# Mutating a minibinder against a Verrucomicrobiales sigma-70 factor

The target is a sigma-70 family RNA polymerase sigma factor from Verrucomicrobiales.

Target sequence: MSENSESLQQYVQLMTQHQGALRAFIVSLMPGNPDVGDVLQETNLVLWQKREQFEKGSKFLAWAFTIARYQVMQQRDKAKRDGRLVFCDELMHSLSEPDTEDHDDEQQLRALEHCMNRLRAAERELIRHRYTKGCSLEDLAQHQSKSAGALRASLFRVRAALKKCVDRQLVEGDPA

Starting binder sequence: DAFRELLHLVLRAAAYRTGSPELQRFFDRSPPGDNAYDDFLRFRRDASDDRPDFERAFRRAVRALFRLLLR

Modelled complex:
């Protein structure tokens, strides 16, 4: 019963080697949440349970991140009930994507900040509610006695205006 | 300010993704709020101009915001 000990040892080494990166990934999706340790533990359990599904030669971290993301998603309802920050699916996916372009990120950030500041206060609050608070647009519509459809339409218009402003800023740059 | 709050949250997430102990300790002690982004800028300036982990975090945060808001 020891003929597979070398293969098993290699898989345990991959798990051990990448614990830091795996924890950092989970923390990035659950900032300030004390349950990160529990999610990491569950992720490791699933990594062990599914070890025979890992294809030799494939990237272990990509495999492990897929499992970890599902474990974070399973914890979102509890985090929301506990009053903790919960990222929407779009933000979680955006944070998970690899960066493949080389840009002047400082210029892009200045353009985005300038354009955000030109939005009306209600428009900035709509973005904040949609992307940083744990409330859905449906919840916000209820509190404001508005339809969720009207708020979704407003969000689309705000994002379109923001994109147009940012595109113009990046072409023109800062006035001298 | 909604922009600064959003930027701080995304930057915190991106910083944790780097695995940098110094950034993780900074954001462990940095509550959300209006001053949090300014506190990060001071920390970034005081630490060093040659910090690849800070620049990776900043780049990831900016790109995540662009994907989130403009995509």
């Amino acid at each position: 019963m020891s003929e597979n000990s070398e293969s098993l040892q290699q898989y345990v080494q991959l798990m051990t080697q990448h614990q830091g990166a795996l924890r950092a990934f989970i923390v990035s999706l659950m900032p300030g949440n004390p349950d990160v340790g529990d999610v990491l533990q569950e992720t490791n359990l699933v990594l062990w349970q599914k070890r025979e599904q890992f294809e030799k030669g494939s990237k272990f971290l990509a495999w492990a991140f897929t499992i970890a993301r599902y474990q974070v998603m399973q914890q979102r309802d509890k985090a929301k009930r506990d009053g903790r920050l919960v990222f929407c699916d779009e933000l979680m996916h955006s944070l998970s994507e690899p960066d493949t372009e080389d840009h002047d990120d400082e210029q892009q950030l200045r353009a985005l900040e300038h354009c955000m500041n030109r939005l009306r206060a209600a428009e900035r609050e709509l973005i904040r509610h949609r992307y940083t608070k744990g409330c859905s647009l449906e919840d916000l519509a209820q509190h404001q006695s508005k339809s969720a459809g009207a708020l979704r339409a407003s969000l689309f218009r705000v994002r379109a205006a923001l994109k147009k402003c940012v595109d113009r800023q990046l072409v023109e740059g800062d006035p001298a | 300010d909604a922009f600064r709050e959003l930027l701080h949250l995304v930057l915190r997430a991106a910083a944790y993704r780097t695995g940098s102990p110094e950034l993780q300790r900074f954001f462990d002690r940095s509550p959300p709020g209006d001053n949090a982004y300014d506190d990060f800028l001071r920390f970034r300036r005081d630490a060093s101009d040659d910090r690849p982990d800070f620049e990776r975090a900043f780049r990831r945060a900016v790109r995540a915001l662009f994907r989130l808001l403009l995509r």

All structures and binding changes described here are computational predictions, not measurements.

## 1. Y37->R + R59->F + F66->L

In the starting binder, Y37 rests on target L109, R59 on target D105, and F66 on target Q108, L112 and V166. The modelled interface deteriorates, and the starting design remains the baseline. The candidate has no reliable placement on the target, so its contacts cannot be assessed. Losing two aromatic rings from a largely hydrophobic surface may contribute, as may losing a positive charge near an aspartate.

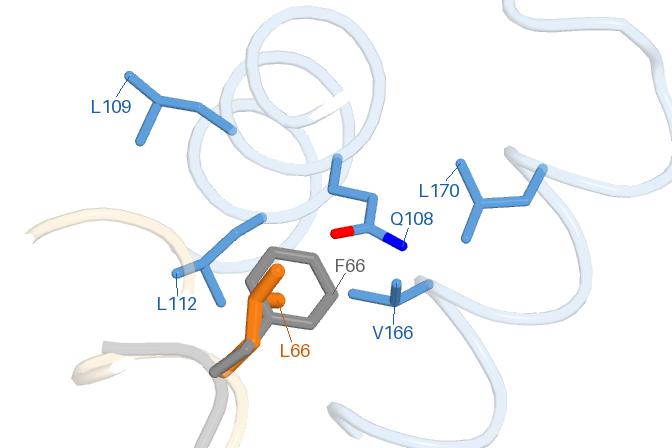
F66->L with target Q108, L109, L112, V166 and L170, showing the old side chain in gray, the new one in orange and target residues in blue. Only one of the repeated predictions is pictured each time, with dashes for its possible hydrogen bonds; the text counts only contacts that most of the models share.

## 2. F58->W + R67->Y + L70->D

Binder F58 lies against target D105, E106 and L109, while R67 touches target E97 and hydrogen-bonds to the S94 backbone. Binder L70 contacts target L162, K163 and V166. A sharp deterioration of the modelled interface rules this candidate out, and its position is uncertain. Burying an aspartate among nonpolar groups is a plausible cost, though the other mutations could also be responsible.

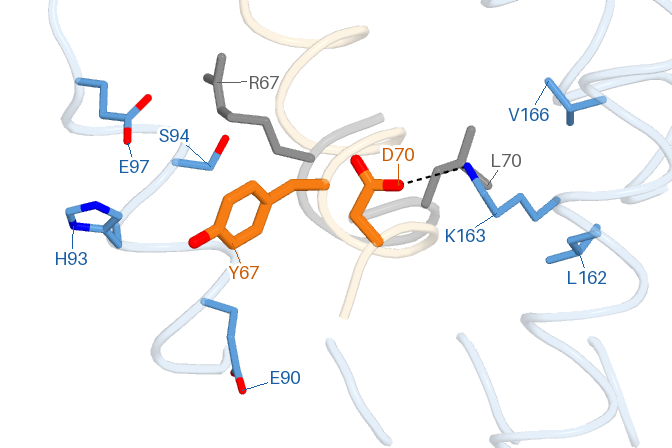
R67->Y and L70->D with target S94, E97, L162, K163 and V166.

## 3. V10->F + F58->M + R71->K

Binder V10 only grazes target L91 and L95, F58 contacts target D105, E106 and L109, and the backbone of R71 hydrogen-bonds to target R159. The modelled interface holds level, so the baseline stays. F10 now packs against both leucines, M58 keeps only a faint contact with L109, and K71 retains the backbone bond. The gain and the loss may cancel.

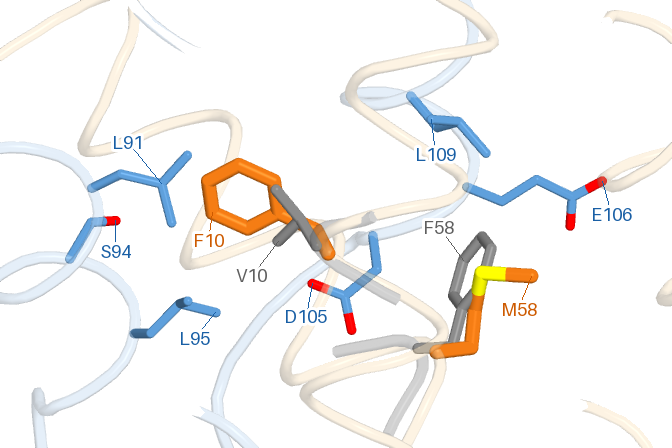
V10->F and F58->M with target L91, L95, D105, E106 and L109.

## 4. R17->A

R17, in the binder's first helix, leans on target F25 and hydrogen-bonds to the backbone of target L95. With this single mutation the modelled interface improves, and the candidate becomes the baseline. A17 makes no consistent contact, so new interactions do not explain the gain. A long, charged side chain may fit poorly between these hydrophobic residues, at a cost that outweighs its hydrogen bond.

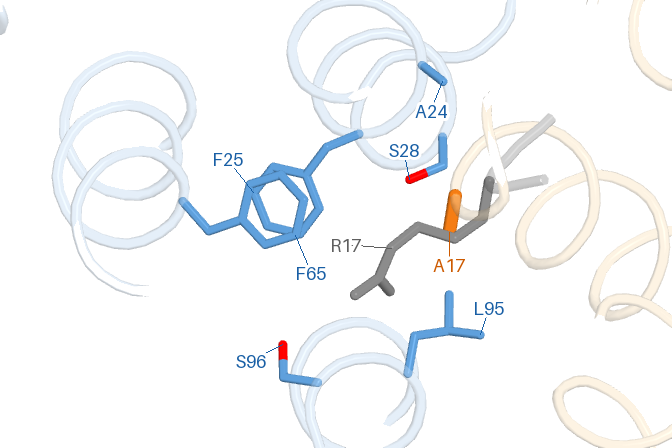
R17->A with target A24, F25, S28, F65 and L95.

## 5. A2->D + R59->Y + R63->I

Binder A2 touches target R124 and R128, and R59 touches target D105. Binder R63 forms a salt bridge with D105 and a hydrogen bond to the target's T100 backbone. The modelled interface deteriorates severely, and the mutations are discarded. No dependable pose emerges, but removing two arginines that face an acidic stretch of the target probably weakens the charge match.

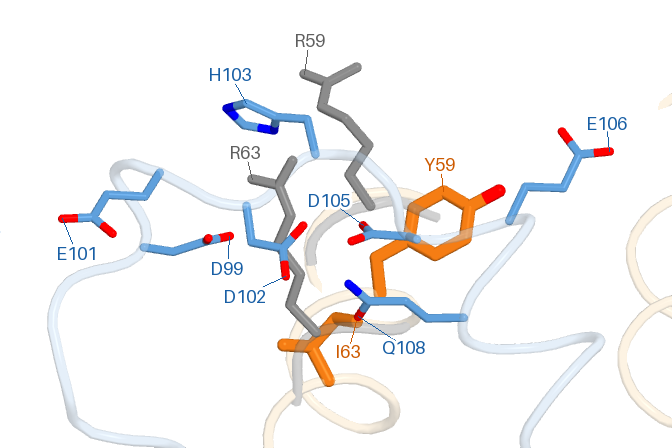
R63->I and R59->Y with target D99, E101, D102, D105 and E106.

## 6. E5->Q + L6->F + L68->W

Binder E5 forms a salt bridge with target R128, L6 sits against target Y131 and T132, and L68 contacts target E90, L91 and Y131. The candidate is dropped because the modelled interface deteriorates greatly. Its placement is unresolved. Two larger rings may crowd the area around Y131, and glutamine cannot preserve the salt bridge.

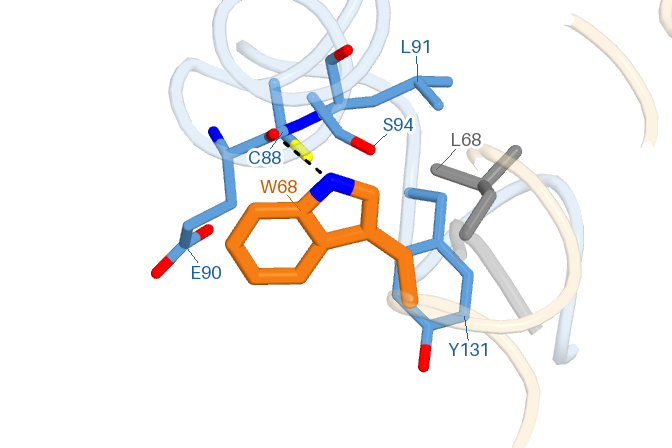
L68->W with target E90, L91, S94 and Y131.

## 7. R60->I + L68->R + R71->S

Binder R60 makes only slight contact with target L95 and D99. Binder L68 lies on target E90, L91 and Y131, and R71 bonds to target R159 through its backbone. The modelled interface improves, and all three mutations enter the baseline.

The binder shifts, with I60 packing against target S94 and L95. R68 contacts target F87 and Y131 and forms a salt bridge with E90, although it also approaches the like-charged R130. S71 keeps the backbone bond. Elsewhere, binder R56 gains a salt bridge to target D99, while R63 loses its bridge to D105. The added nonpolar packing and charge pairing may both help, but their effects are not separated.

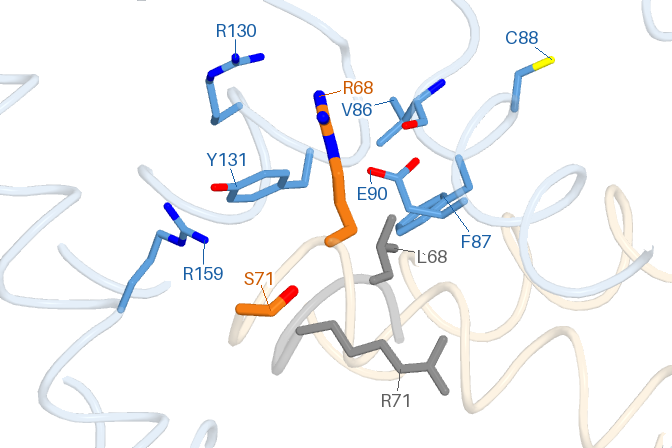
L68->R and R71->S with target F87, E90, R130, Y131 and R159.

## 8. F43->L

F43, in the binder's third helix, has no lasting contact with the target. The modelled interface is essentially unchanged, and the baseline is retained. L43 also stays clear of the target, which probably explains the tolerance, although binder I60 loses its contact with target S94.

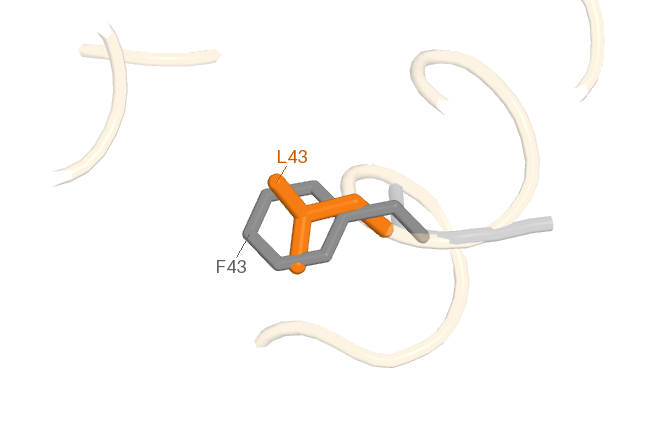
F43->L, with no target residue near enough to be drawn.

## 9. L7->A + L23->A + F66->R

Binder L7 touches target L109, L23 has no regular target contact, and F66 lies against target Q108, L112 and V166. The modelled interface neither improves nor deteriorates appreciably, so the mutations are not kept. Neither alanine engages the target. R66 packs against Q108 and hydrogen-bonds to it, and binder L70 picks up target L112. These contacts may compensate for the ring, which appears replaceable in this setting.

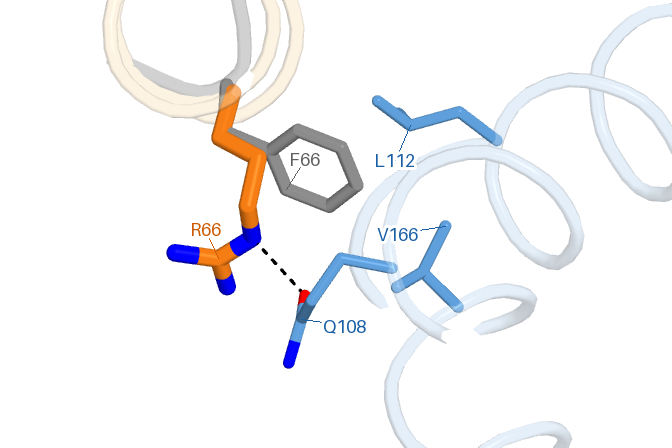
F66->R with target Q108, L112 and V166.

## 10. F3->Y + A17->Q + A64->I

Binder F3 nestles among target L109, L112, E113 and M116. Binder A17 brushes target L95, and A64 contacts target E90 and L91. Here the modelled interface deteriorates, leaving the baseline in place.

Y3 hydrogen-bonds to the target's L109 backbone, Q17 packs on target L91 and L95, and I64 on target F87 and L91. However, binder R56 and R59 lose salt bridges to target D99 and E101, respectively. Those losses, or the burial of polar groups in nonpolar surroundings, may outweigh the new contacts.

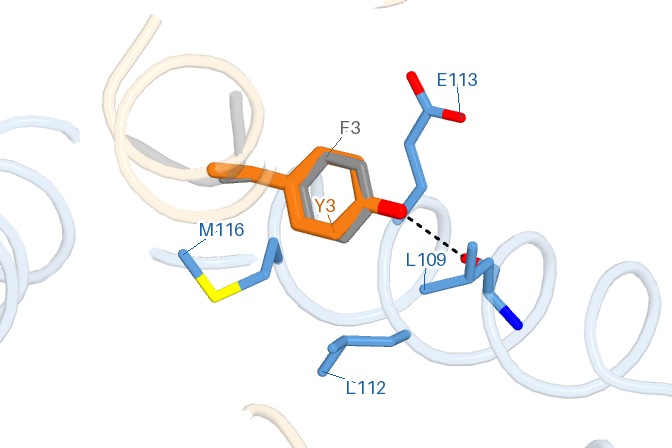
F3->Y with target L109, L112, E113 and M116.

## 11. L6->R + V10->F + R59->Q

Binder L6 now contacts target F87, M116, Y131 and T132, and V10 touches target F87. Binder R59 forms salt bridges with target D99 and E101. The modelled interface deteriorates, and the candidate is set aside.

In a shifted pose, R6 holds only target T132, with a hydrogen bond to its backbone, and F10 meets target E90. Q59 hydrogen-bonds to target T100 and touches D105. The new hydrogen bonds seem a poor exchange for hydrophobic packing and charge pairing.

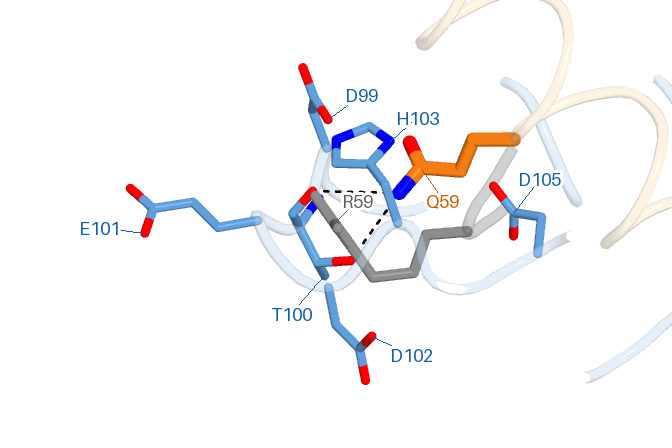
R59->Q with target D99, T100, E101 and D105.

## 12. F58->Y + V62->N + L70->A

Binder F58 and V62 both contact target D105 and L109, with F58 also reaching E106. Binder L70 sits on target L162, K163 and V166. The result is a large deterioration of the modelled interface, and the baseline stands.

Y58 and N62 retain only L109, while A70 scarcely reaches the target. Binder F66 also loses target L112, and L69 loses its backbone bond to target R159. Thinner packing along the binder's fourth helix is the likely cause.

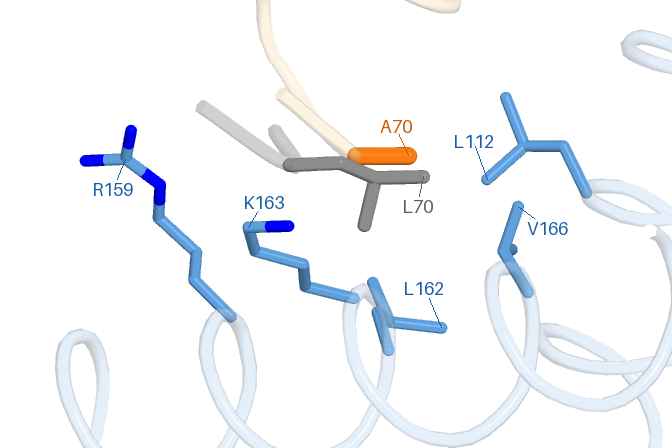
L70->A with target L112, L162, K163 and V166.

## 13. L6->F + F66->L + L70->I

Binder L6 contacts target F87, M116, Y131 and T132. Binder F66 covers target Q108, L112 and V166, and L70 meets target L162, K163 and V166. The modelled interface deteriorates steeply, so none of the mutations is adopted.

F6 loses M116 and Y131, L66 loses V166, and I70 keeps the same partners. All three replacements are hydrophobic, which suggests that shape matters too. The contacts alone do not identify the main cause.

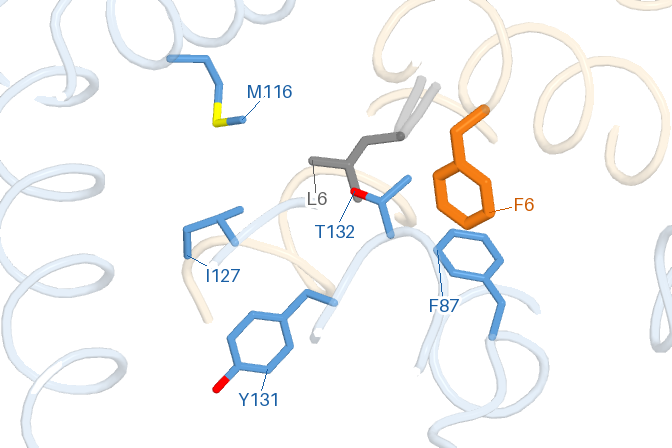
L6->F with target F87, M116, I127, Y131 and T132.

## 14. D38->E

D38, in the binder's third helix, makes no persistent target contact. Little changes in the modelled interface, and the baseline keeps its aspartate. E38 preserves the charge and likewise does not engage the target. New contacts from binder A13 and Y16 to target M73, and from Y16 to target R76, bring no evident benefit.

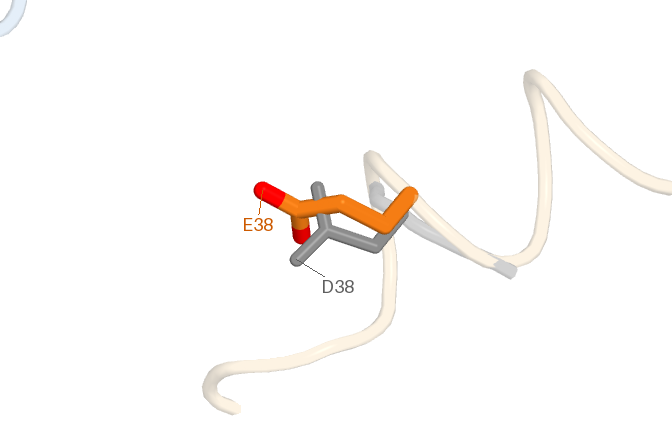
D38->E, with no target residue within drawing range.

## 15. L7->A + A14->S + F58->L

Binder L7 touches target L109, A14 lightly contacts target L91, and F58 rests on target D105, E106 and L109. The modelled interface improves, and the three mutations are carried forward.

A7 loses its contact, S14 still only skims L91, and L58 keeps D105 and E106. Binder R45 gains a salt bridge to target E106, though it lies near the like-charged R110, and R59 trades its bridge to target E101 for one to D105. Smaller side chains may let these arginines settle against the acidic surface, but no mutation can be credited individually.

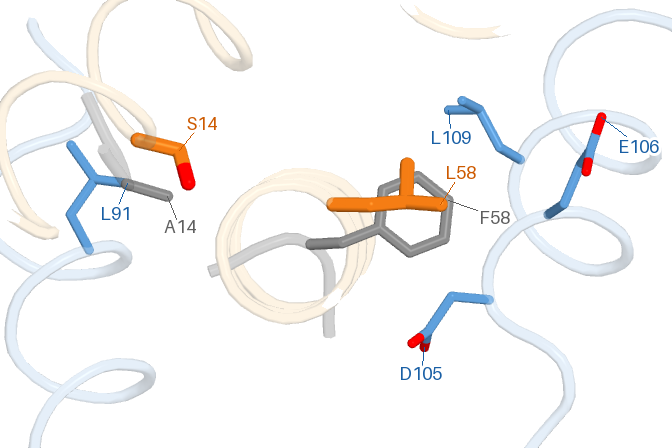
F58->L and A14->S with target L91, D105, E106 and L109.

## Final design and what the target favors

Candidate 15 is the best design, with a confidently modelled interface that is greatly improved over the start. It carries L7->A + A14->S + R17->A + F58->L + R60->I + L68->R + R71->S.

Final binder sequence: DAFRELAHLVLRASAYATGSPELQRFFDRSPPGDNAYDDFLRFRRDASDDRPDFERALRIAVRALFRRLLS

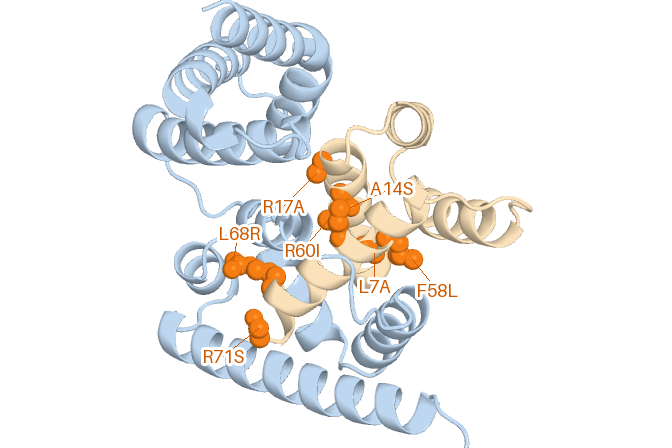
The final complex, with the target in pale blue, the binder in pale orange and the side chains that differ from the start as orange spheres.

The predictions favor a hydrophobic center formed by the binder's first and fourth helices. Binder F3, V62, L65, F66 and L69 cover the target surface around L109 and L112, although position 66 can also accept arginine. Leucine is preferred at binder position 6, beside target F87 and Y131, and at 70, beside target L162 and V166. Every candidate that replaces either leucine fares worse, though always with other mutations present. Near target L95, the favored binder residues are a small alanine at 17, the only gain isolated by a single mutation, and a nonpolar isoleucine at 60.

Around this center, the predictions favor complementary charges. Binder R44, R45, R59, R63 and R67 pair with acidic target residues from E97 to E106, R68 lies against target E90, and binder R4 and E5 pair with target E113 and R128. Positions 68, 69 and 71 reach target R159 through their backbones, and position 71 keeps that bond with arginine, lysine or serine.

On the evidence of combined mutations, the changes to avoid are removing the charge at binder position 59, placing tryptophan or tyrosine at 58 or tryptophan at 68, and substituting leucine for F66.